# Side-chain changes in a minibinder against a SnoaL-like protein

A site that mixes exposed hydrocarbon with polar groups poses a chemical problem: a binder must cover the first without depriving the second of hydrogen bonds. The target here, a SnoaL-like domain-containing protein from Veronia, presents such a site, with leucine, isoleucine and methionine on helices bordered by more polar strand and loop segments. All structures and outcomes below are predictions of a structural model, plausible but not verified by measurement.

Target sequence: MSVQKAVQEENIALINTFFSLLAKRDILSLTEIASPEIIWHQPGENRFSGSHNGIMEVGMMMASMLTITQDNLDITPMANPMANNDLVSIPVRFEAKVEDKELTREGTDIFRVADGKIVEVWSFSSNQDEIDDFWAEIPNTTSIP

Starting binder, a three-helix design of 70 residues: MRRSSEEEDEVADFFFDRMLEDMERNARSLDELDRIYRRYLRGAGGSAILSELARRAYRIVERRLRRRGR

Predicted complex (target, then binder):
């Protein structure tokens, strides 16, 4: 097996590990497979949109999404991860339910891997406006001076 | 499998310790502290738990700054 192919297989395994840890809600182990300088690019125009820089911001993004959905959020692979050099692409299903509101949408995540760590992620959605509306409809009741 | 109560405490400690360290390191005045605190409230994204952790860290550093006559 070539060095290139072996690295791509390692990168695929890392992304499989990421989704396994996410399914378990193992936030601390997720921080161990990410670079301290990780950047996560969230699309759209909602409270989570934009660039999240570093373990703290990315970790808070994930923890907040799970908390405000009362752990009724699942982001699951629709296919095996697909590598191209240091990039790994994976189609995902976003499923969330809060009270009487629910949403199911497909998307793709693209991960960049370096030195066995996730260093950059771009998330994509098939219908971003519906994702944006879903988040906007959840009250932000924790803002207290 | 959902996280146990002990695992939830460990996650909360992880975020709290980093918020506190950031505020201690980077806030020299109440105005600077307020800016960092508000950034964490925005990052909490509506999470009551994350907002409470940020508030706890804020209060600790606020008291220290007020004792120093800020």
């Amino acid at each position: 097996m070539s060095v290139q192919k072996a690295v791509q297989e390692e990168n695929i395994a890392l992304i499989n590990t990421f989704f396994s840890l996410l399914a378990k809600r193992d936030i601390l182990s997720l921080t161990e497979i990410a670079s301290p300088e990780i950047i996560w690019h969230q699309p759209g125009e909602n409270r989570f949109s934009g660039s999240h820089n570093g373990i703290m911001e990315v970790g808070m993004m994930m923890a907040s999404m799970l908390t405000i959905t009362q752990d009724n959020l699942d982001i699951t692979p629709m296919a095996n991860p697909m590598a191209n050099n240091d990039l790994v692409s994976i189609p995902v299903r976003f499923e969330a339910k809060v009270e009487d509101k629910e949403l199911t949408r497909e998307g793709t995540d693209i991960f960049r891997v370096a030195d066995g760590k996730i260093v950059e992620v771009w998330s994509f959605s098939s219908n971003q406006d519906e994702i944006d509306d879903f988040w906007a409809e959840i009250p932000n009741t924790t803002s207290i001076p | 499998m959902r996280r146990s109560s002990e695992e939830e405490d460990e996650v909360a400690d992880f975020f709290f310790d980093r918020m506190l360290e950031d505020m201690e390191r980077n806030a020299r005045s109440l105005d600077e502290l307020d800016r960092i605190y508000r950034r964490y409230l925005r990052g909490a994204g509506g999470s009551a738990i994350l907002s409470e952790l940020a508030r706890r860290a804020y209060r600790i550093v606020e008291r220290r700054l007020r004792r120093r006559g800020r």

Each design is made from, and compared with, the best one so far, called the template. All changes are in the binder, and target residues are marked as such.

## L41H and G43K

In helix 2, Leu41 only grazes target Ile144, and Gly43 only grazes target Met60. Following L41H and G43K, the complex is predicted to be far more stable, and this design becomes the template. His41 rests against target Thr142. Lys43 forms a salt bridge with target Glu57 and hydrogen bonds to target His52 and the Ser51 backbone. A long cationic side chain plausibly suits this polar patch, although the two contributions cannot be separated.

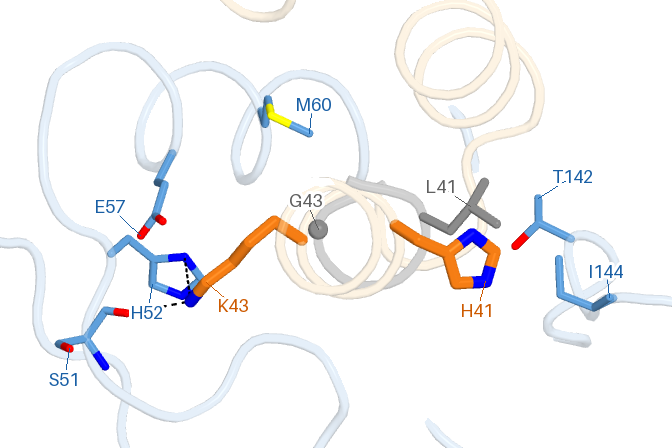
G43K and L41H with target Ser51, His52, Glu57, Met60, Thr142 and Ile144; old side chains are gray, new ones orange and target residues blue. Throughout, dashed lines are the polar contacts of just the one model drawn; a bond that most other predictions lack is treated as absent in the text.

## Y37R

Tyr37, in helix 2, makes no steady target contact in this template. As a result of Y37R, predicted affinity is lost, and the template stands. Arg37 finds no lasting partner either, and binder Ser47 loses touch with target Thr67. The contacts do not clearly explain the decline.

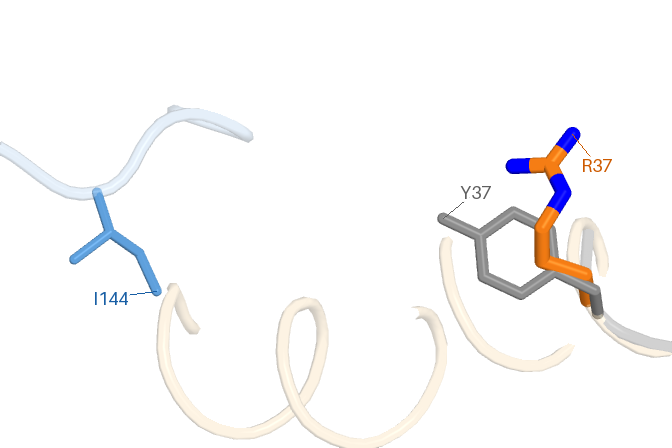
Y37R beside target Ile144.

## F14H and A44F

Phe14, in helix 1, lies against target Leu28, Thr31 and Ile55, while the backbone of Ala44, in helix 2, hydrogen-bonds to target Ser64. With F14H and A44F, the model shows a large regression from the template, which is kept. No reliable binding arrangement emerges. A polar ring may suit the nonpolar patch poorly, or Phe44 may crowd a close backbone approach.

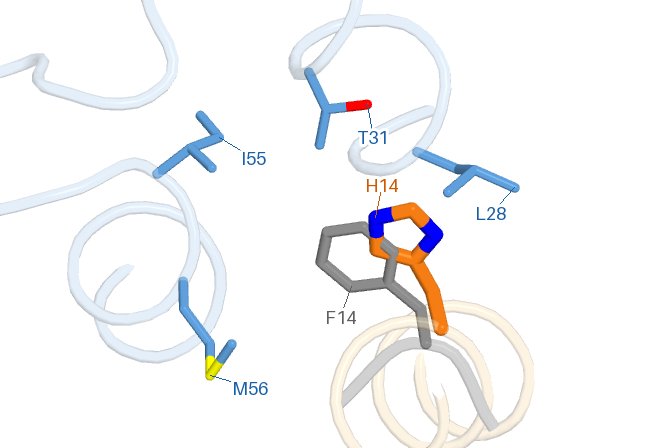
F14H with target Leu28, Thr31, Ile55 and Met56.

## F14W

Phe14, which covers target Leu28, Thr31 and Ile55, now changes alone. Bearing F14W, the binder is expected to bind with about unchanged strength, so phenylalanine stays. Trp14 keeps those partners and also reaches target Met56. The patch apparently has room for a larger aromatic ring without rewarding it.

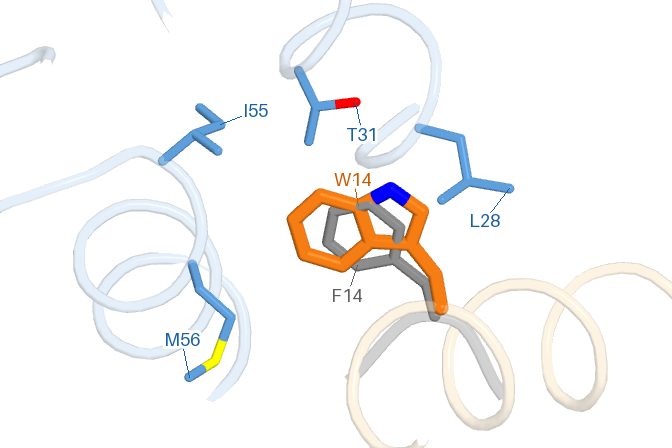
F14W with target Leu28, Thr31, Ile55 and Met56.

## Y40L

Tyr40, in helix 2, contacts target Met60. Against the template, Y40L gives stronger predicted binding and is carried forward. Leu40 meets target Met56, as binder Asp22 now does. Meanwhile binder Phe15 leaves that methionine, and binder Arg2 and Arg3 lose contacts with target Asp74 and Arg25, respectively. A compact, wholly nonpolar side chain may fit beside the methionines better than a phenol.

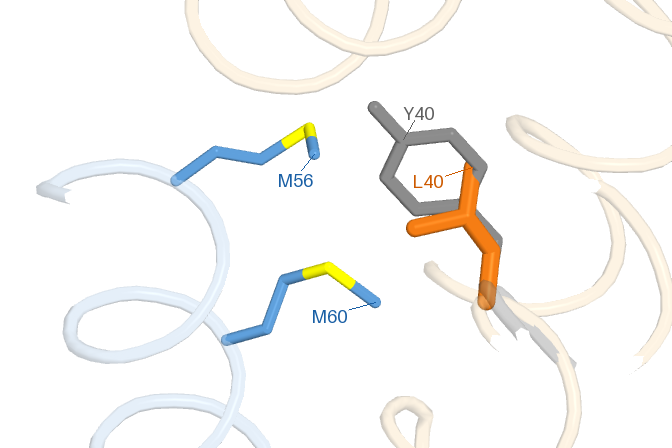
Y40L with target Met56 and Met60.

## S47K

Ser47, in the loop between helices 2 and 3, sits against target Ser64 and Thr67. S47K renders the binder far less potent in the prediction and is discarded. The model cannot place the variant with confidence. This loop probably runs too near the target to accommodate a long, charged side chain.

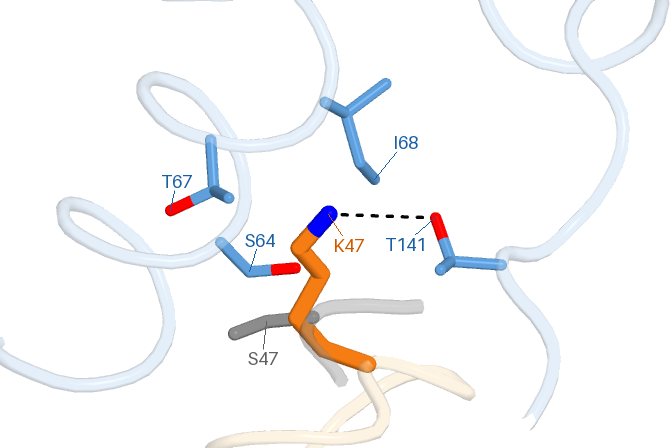
S47K with target Ser64, Thr67, Ile68 and Thr141.

## R39Y

Arg39, in helix 2, forms a salt bridge with target Glu57. Following R39Y, the modelled complex is about equally stable, and arginine is retained. Tyr39 lies against the same glutamate and hydrogen-bonds to it, while binder Asp22 and Leu40 lose target Met56 and Lys43 loses its bond to target His52. A neutral donor seems able to replace the charge here.

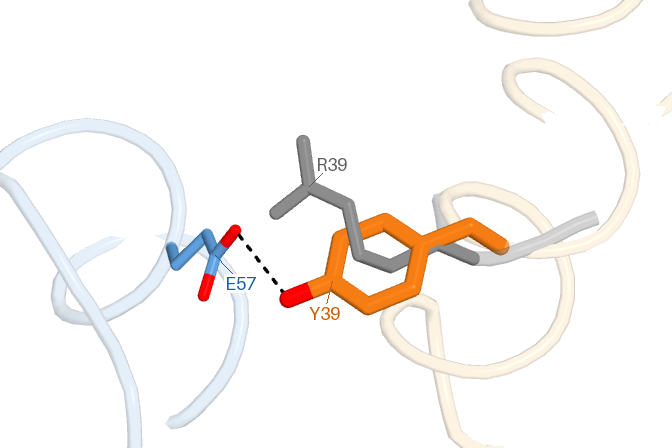
R39Y with target Glu57.

## R2K and H41W

Arg2, near the N-terminus, touches target Asp71. His41 now lies along target Thr142, Ser143 and Ile144, hydrogen-bonding to the threonine. As a result of R2K and H41W, predicted affinity is neither appreciably gained nor lost, and the template remains. Lys2 has no steady partner, while Trp41 covers the same loop without the hydrogen bond. Coverage by a ring may matter more than that bond.

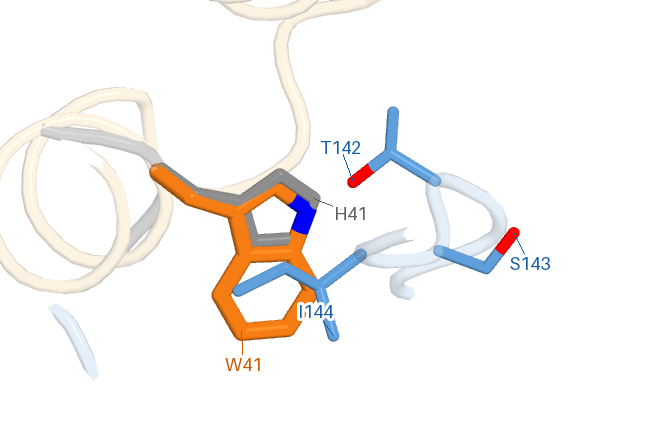
H41W with target Thr142, Ser143 and Ile144.

## R18K and Y37L

Arg18, in helix 1, leans on target Met56, and Tyr37 brushes target Ile144 and Pro145. The computed outcome of R18K with Y37L is a large regression, so neither is adopted. No dependable pose is found. Both side chains become smaller and might cover their partners less well, but either change could be responsible.

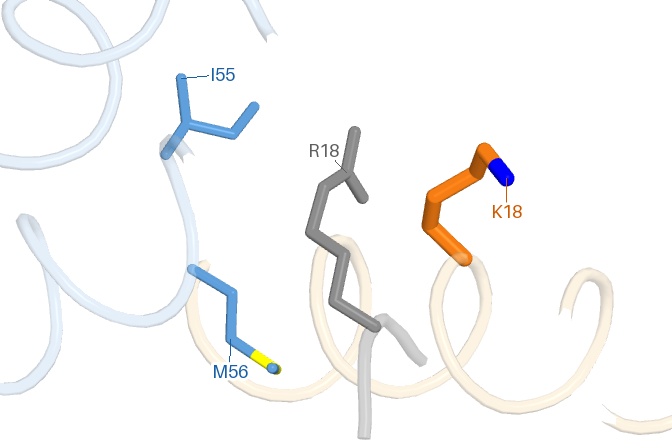
R18K, overlaid on the template's pose, with target Ile55 and Met56.

## L40I and L50I

Leu40 contacts target Met56, and Leu50, in helix 3, contacts target Met60 and Ser64. Bearing L40I and L50I, the binder is predicted to bind far less strongly, and both leucines stay. Ile40 touches both methionines, but Ile50 keeps only target Met60. Binder His41 loses target Ser143 and Ile144, and the Gly45 backbone loses its bond to target Ser64. Isoleucine branches closer to the backbone, which at either position could shift how the helices sit.

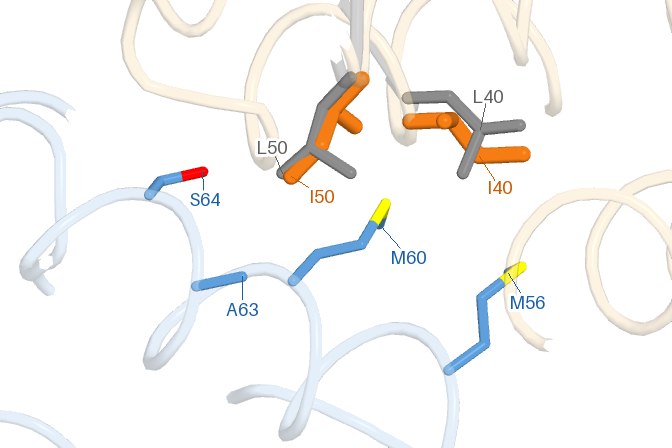
L40I and L50I with target Met56, Met60, Ala63 and Ser64.

## R3L and K43L

Arg3, in the N-terminal loop, skims target Arg25 and Ile27. Lys43 hydrogen-bonds to target His52 and the Ser51 backbone and lies against target Glu57. Relative to the template, R3L with K43L is computed to bind far more weakly and is dropped. Leu3 meets target Arg25, and Leu43 meets target Glu57 and Met60. The lysine's hydrogen bonds vanish, as does the bond from binder Gly45 to target Ser64. Placing hydrocarbon beside a carboxylate is a likely cost, though it is not isolated here.

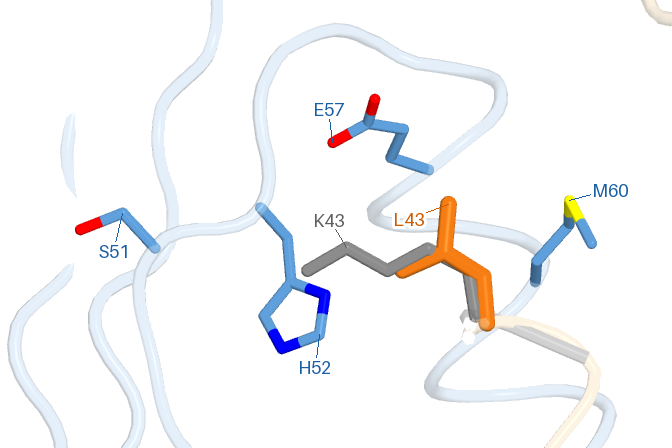
K43L with target Ser51, His52, Glu57 and Met60.

## E10V and F15W

In helix 1, Glu10 makes marginal contact with target Leu28, and Phe15 lies over target Gly59, Met60 and Ala63. E10V and F15W render the binder far less potent in the model, leaving the template in place. The binding arrangement becomes uncertain. Tryptophan may be too large for the shallow space above glycine and alanine, although valine's modest helix propensity could also contribute.

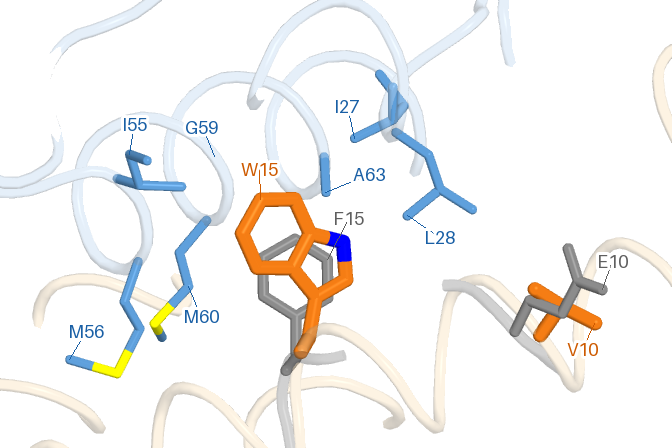
E10V and F15W with target Ile27, Leu28, Ile55, Met56, Gly59, Met60 and Ala63.

## A44Y

Ala44 engages target Ser64 through a backbone hydrogen bond. Following A44Y, the predicted complex is far less stable, and alanine is kept. Tyr44 reaches target Phe48, His52, Glu57, Met60, Met61 and Ser64, hydrogen-bonding to His52 and the Glu57 backbone. However, binder Lys43 trades its bonds with target Ser51 and His52 for one to the target Ser49 backbone, and Leu40 leaves target Met56. The ring seems to gain contacts by displacing its neighbours, consistent with the earlier Phe44 design.

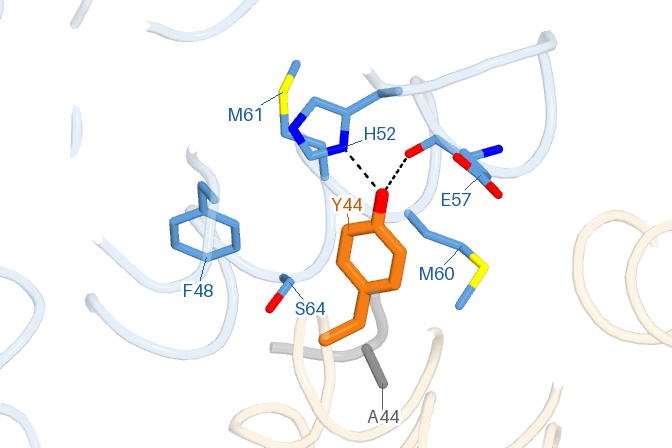
A44Y with target Phe48, His52, Glu57, Met60, Met61 and Ser64.

## H41M and K43L

His41 lines the target loop from Thr142 to Ile144, and Lys43 engages target Ser51, His52 and Glu57. As a result of H41M and K43L, much predicted affinity is lost, and the template stands. Met41 holds no steady contact. Leu43 again touches target Glu57 and Met60, now with a backbone bond to target Ser64. Both Leu43 designs fare badly, which points to the lysine's value, but losing the ring at position 41 may also matter.

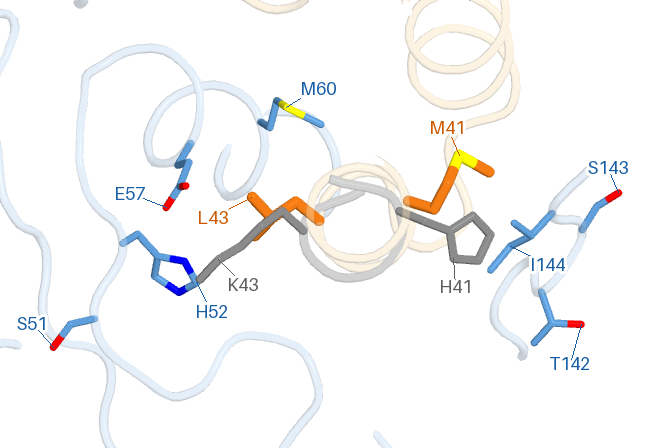
H41M and K43L with target Ser51, His52, Glu57, Met60, Thr142, Ser143 and Ile144.

## V11L and D22H

In helix 1, Val11 touches target Leu28, and Asp22 touches target Met56. Together, V11L and D22H improve predicted binding, giving a new template. Leu11 spans target Ile27 and Leu28, and His22 keeps the methionine contact. Binder Arg3 regains target Arg25, while Lys43 loses its bond to target His52. Leucine's longer reach and the removal of a carboxylate from beside methionine are both plausible causes.

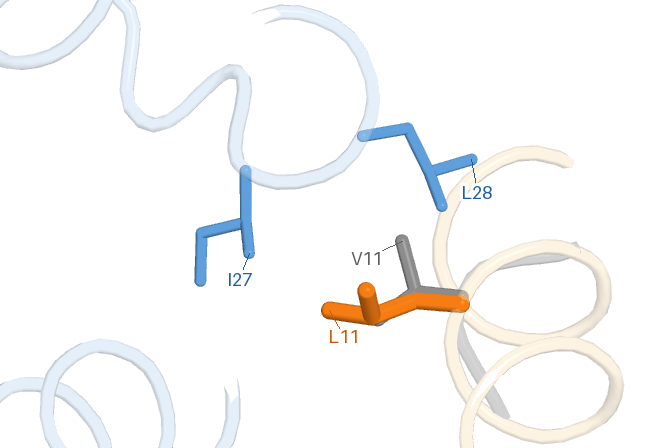
V11L with target Ile27 and Leu28.

## R3M and Y37R

Arg3 now lies against target Arg25 and hydrogen-bonds to its backbone, and Tyr37 rests on target Ile144 and Pro145. Bearing R3M and Y37R, the binder is modelled to bind about as strongly, and neither change is kept. Met3 still touches target Arg25, Arg37 only brushes target Ile144, and binder His41 loses its bond to the target Thr142 backbone. The earlier cost of Y37R may be offset by R3M or depend on the template.

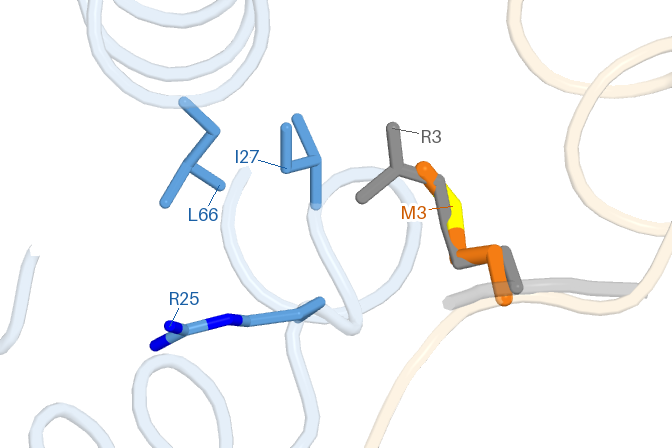
R3M with target Arg25, Ile27 and Leu66.

## What the predictions favor

The best design overall carries V11L, D22H, Y40L, L41H and G43K. It is predicted to bind far better than the starting design, with a confidently modelled interface.

Its sequence: MRRSSEEEDELADFFFDRMLEHMERNARSLDELDRIYRRLHRKAGGSAILSELARRAYRIVERRLRRRGR

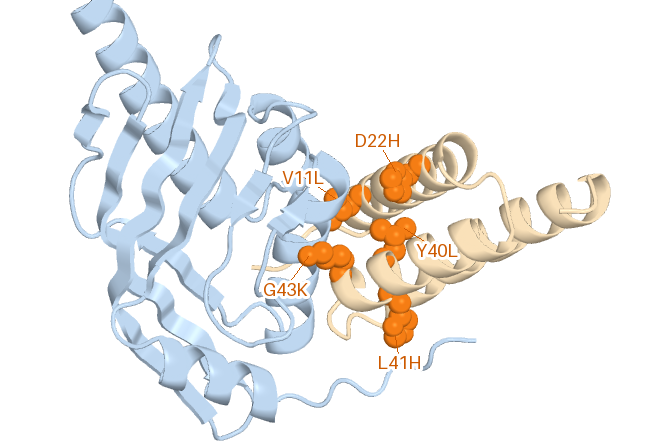
The final complex, with the target pale blue, the binder pale orange and side chains that differ from the start as orange spheres.

The predictions favor a close-fitting nonpolar centre. Binder Leu11 and Phe14 cover the patch around target Leu28, where position 14 also accepts tryptophan. Phe15, Met19, Leu40 and Leu50 gather around target Met60, with Arg18 and His22 flanking target Met56.

At the edges, they favor lysine at binder position 43 and a hydrogen-bond donor at 39, facing target Ser51 to Glu57. A ring at 41, histidine or tryptophan, suits the loop around target Thr142, with Tyr37 nearby. Positions 2 and 3 appear tolerant.

The clearest things to avoid are large side chains at binder positions 44 and 47, where the binder closely approaches target Ser64. Leucine at 43, isoleucine at 40 and 50, histidine at 14, tryptophan at 15 and lysine at 18 are also suspect, although each appears only in paired changes. Throughout, the model favors good fit over simply adding contacts.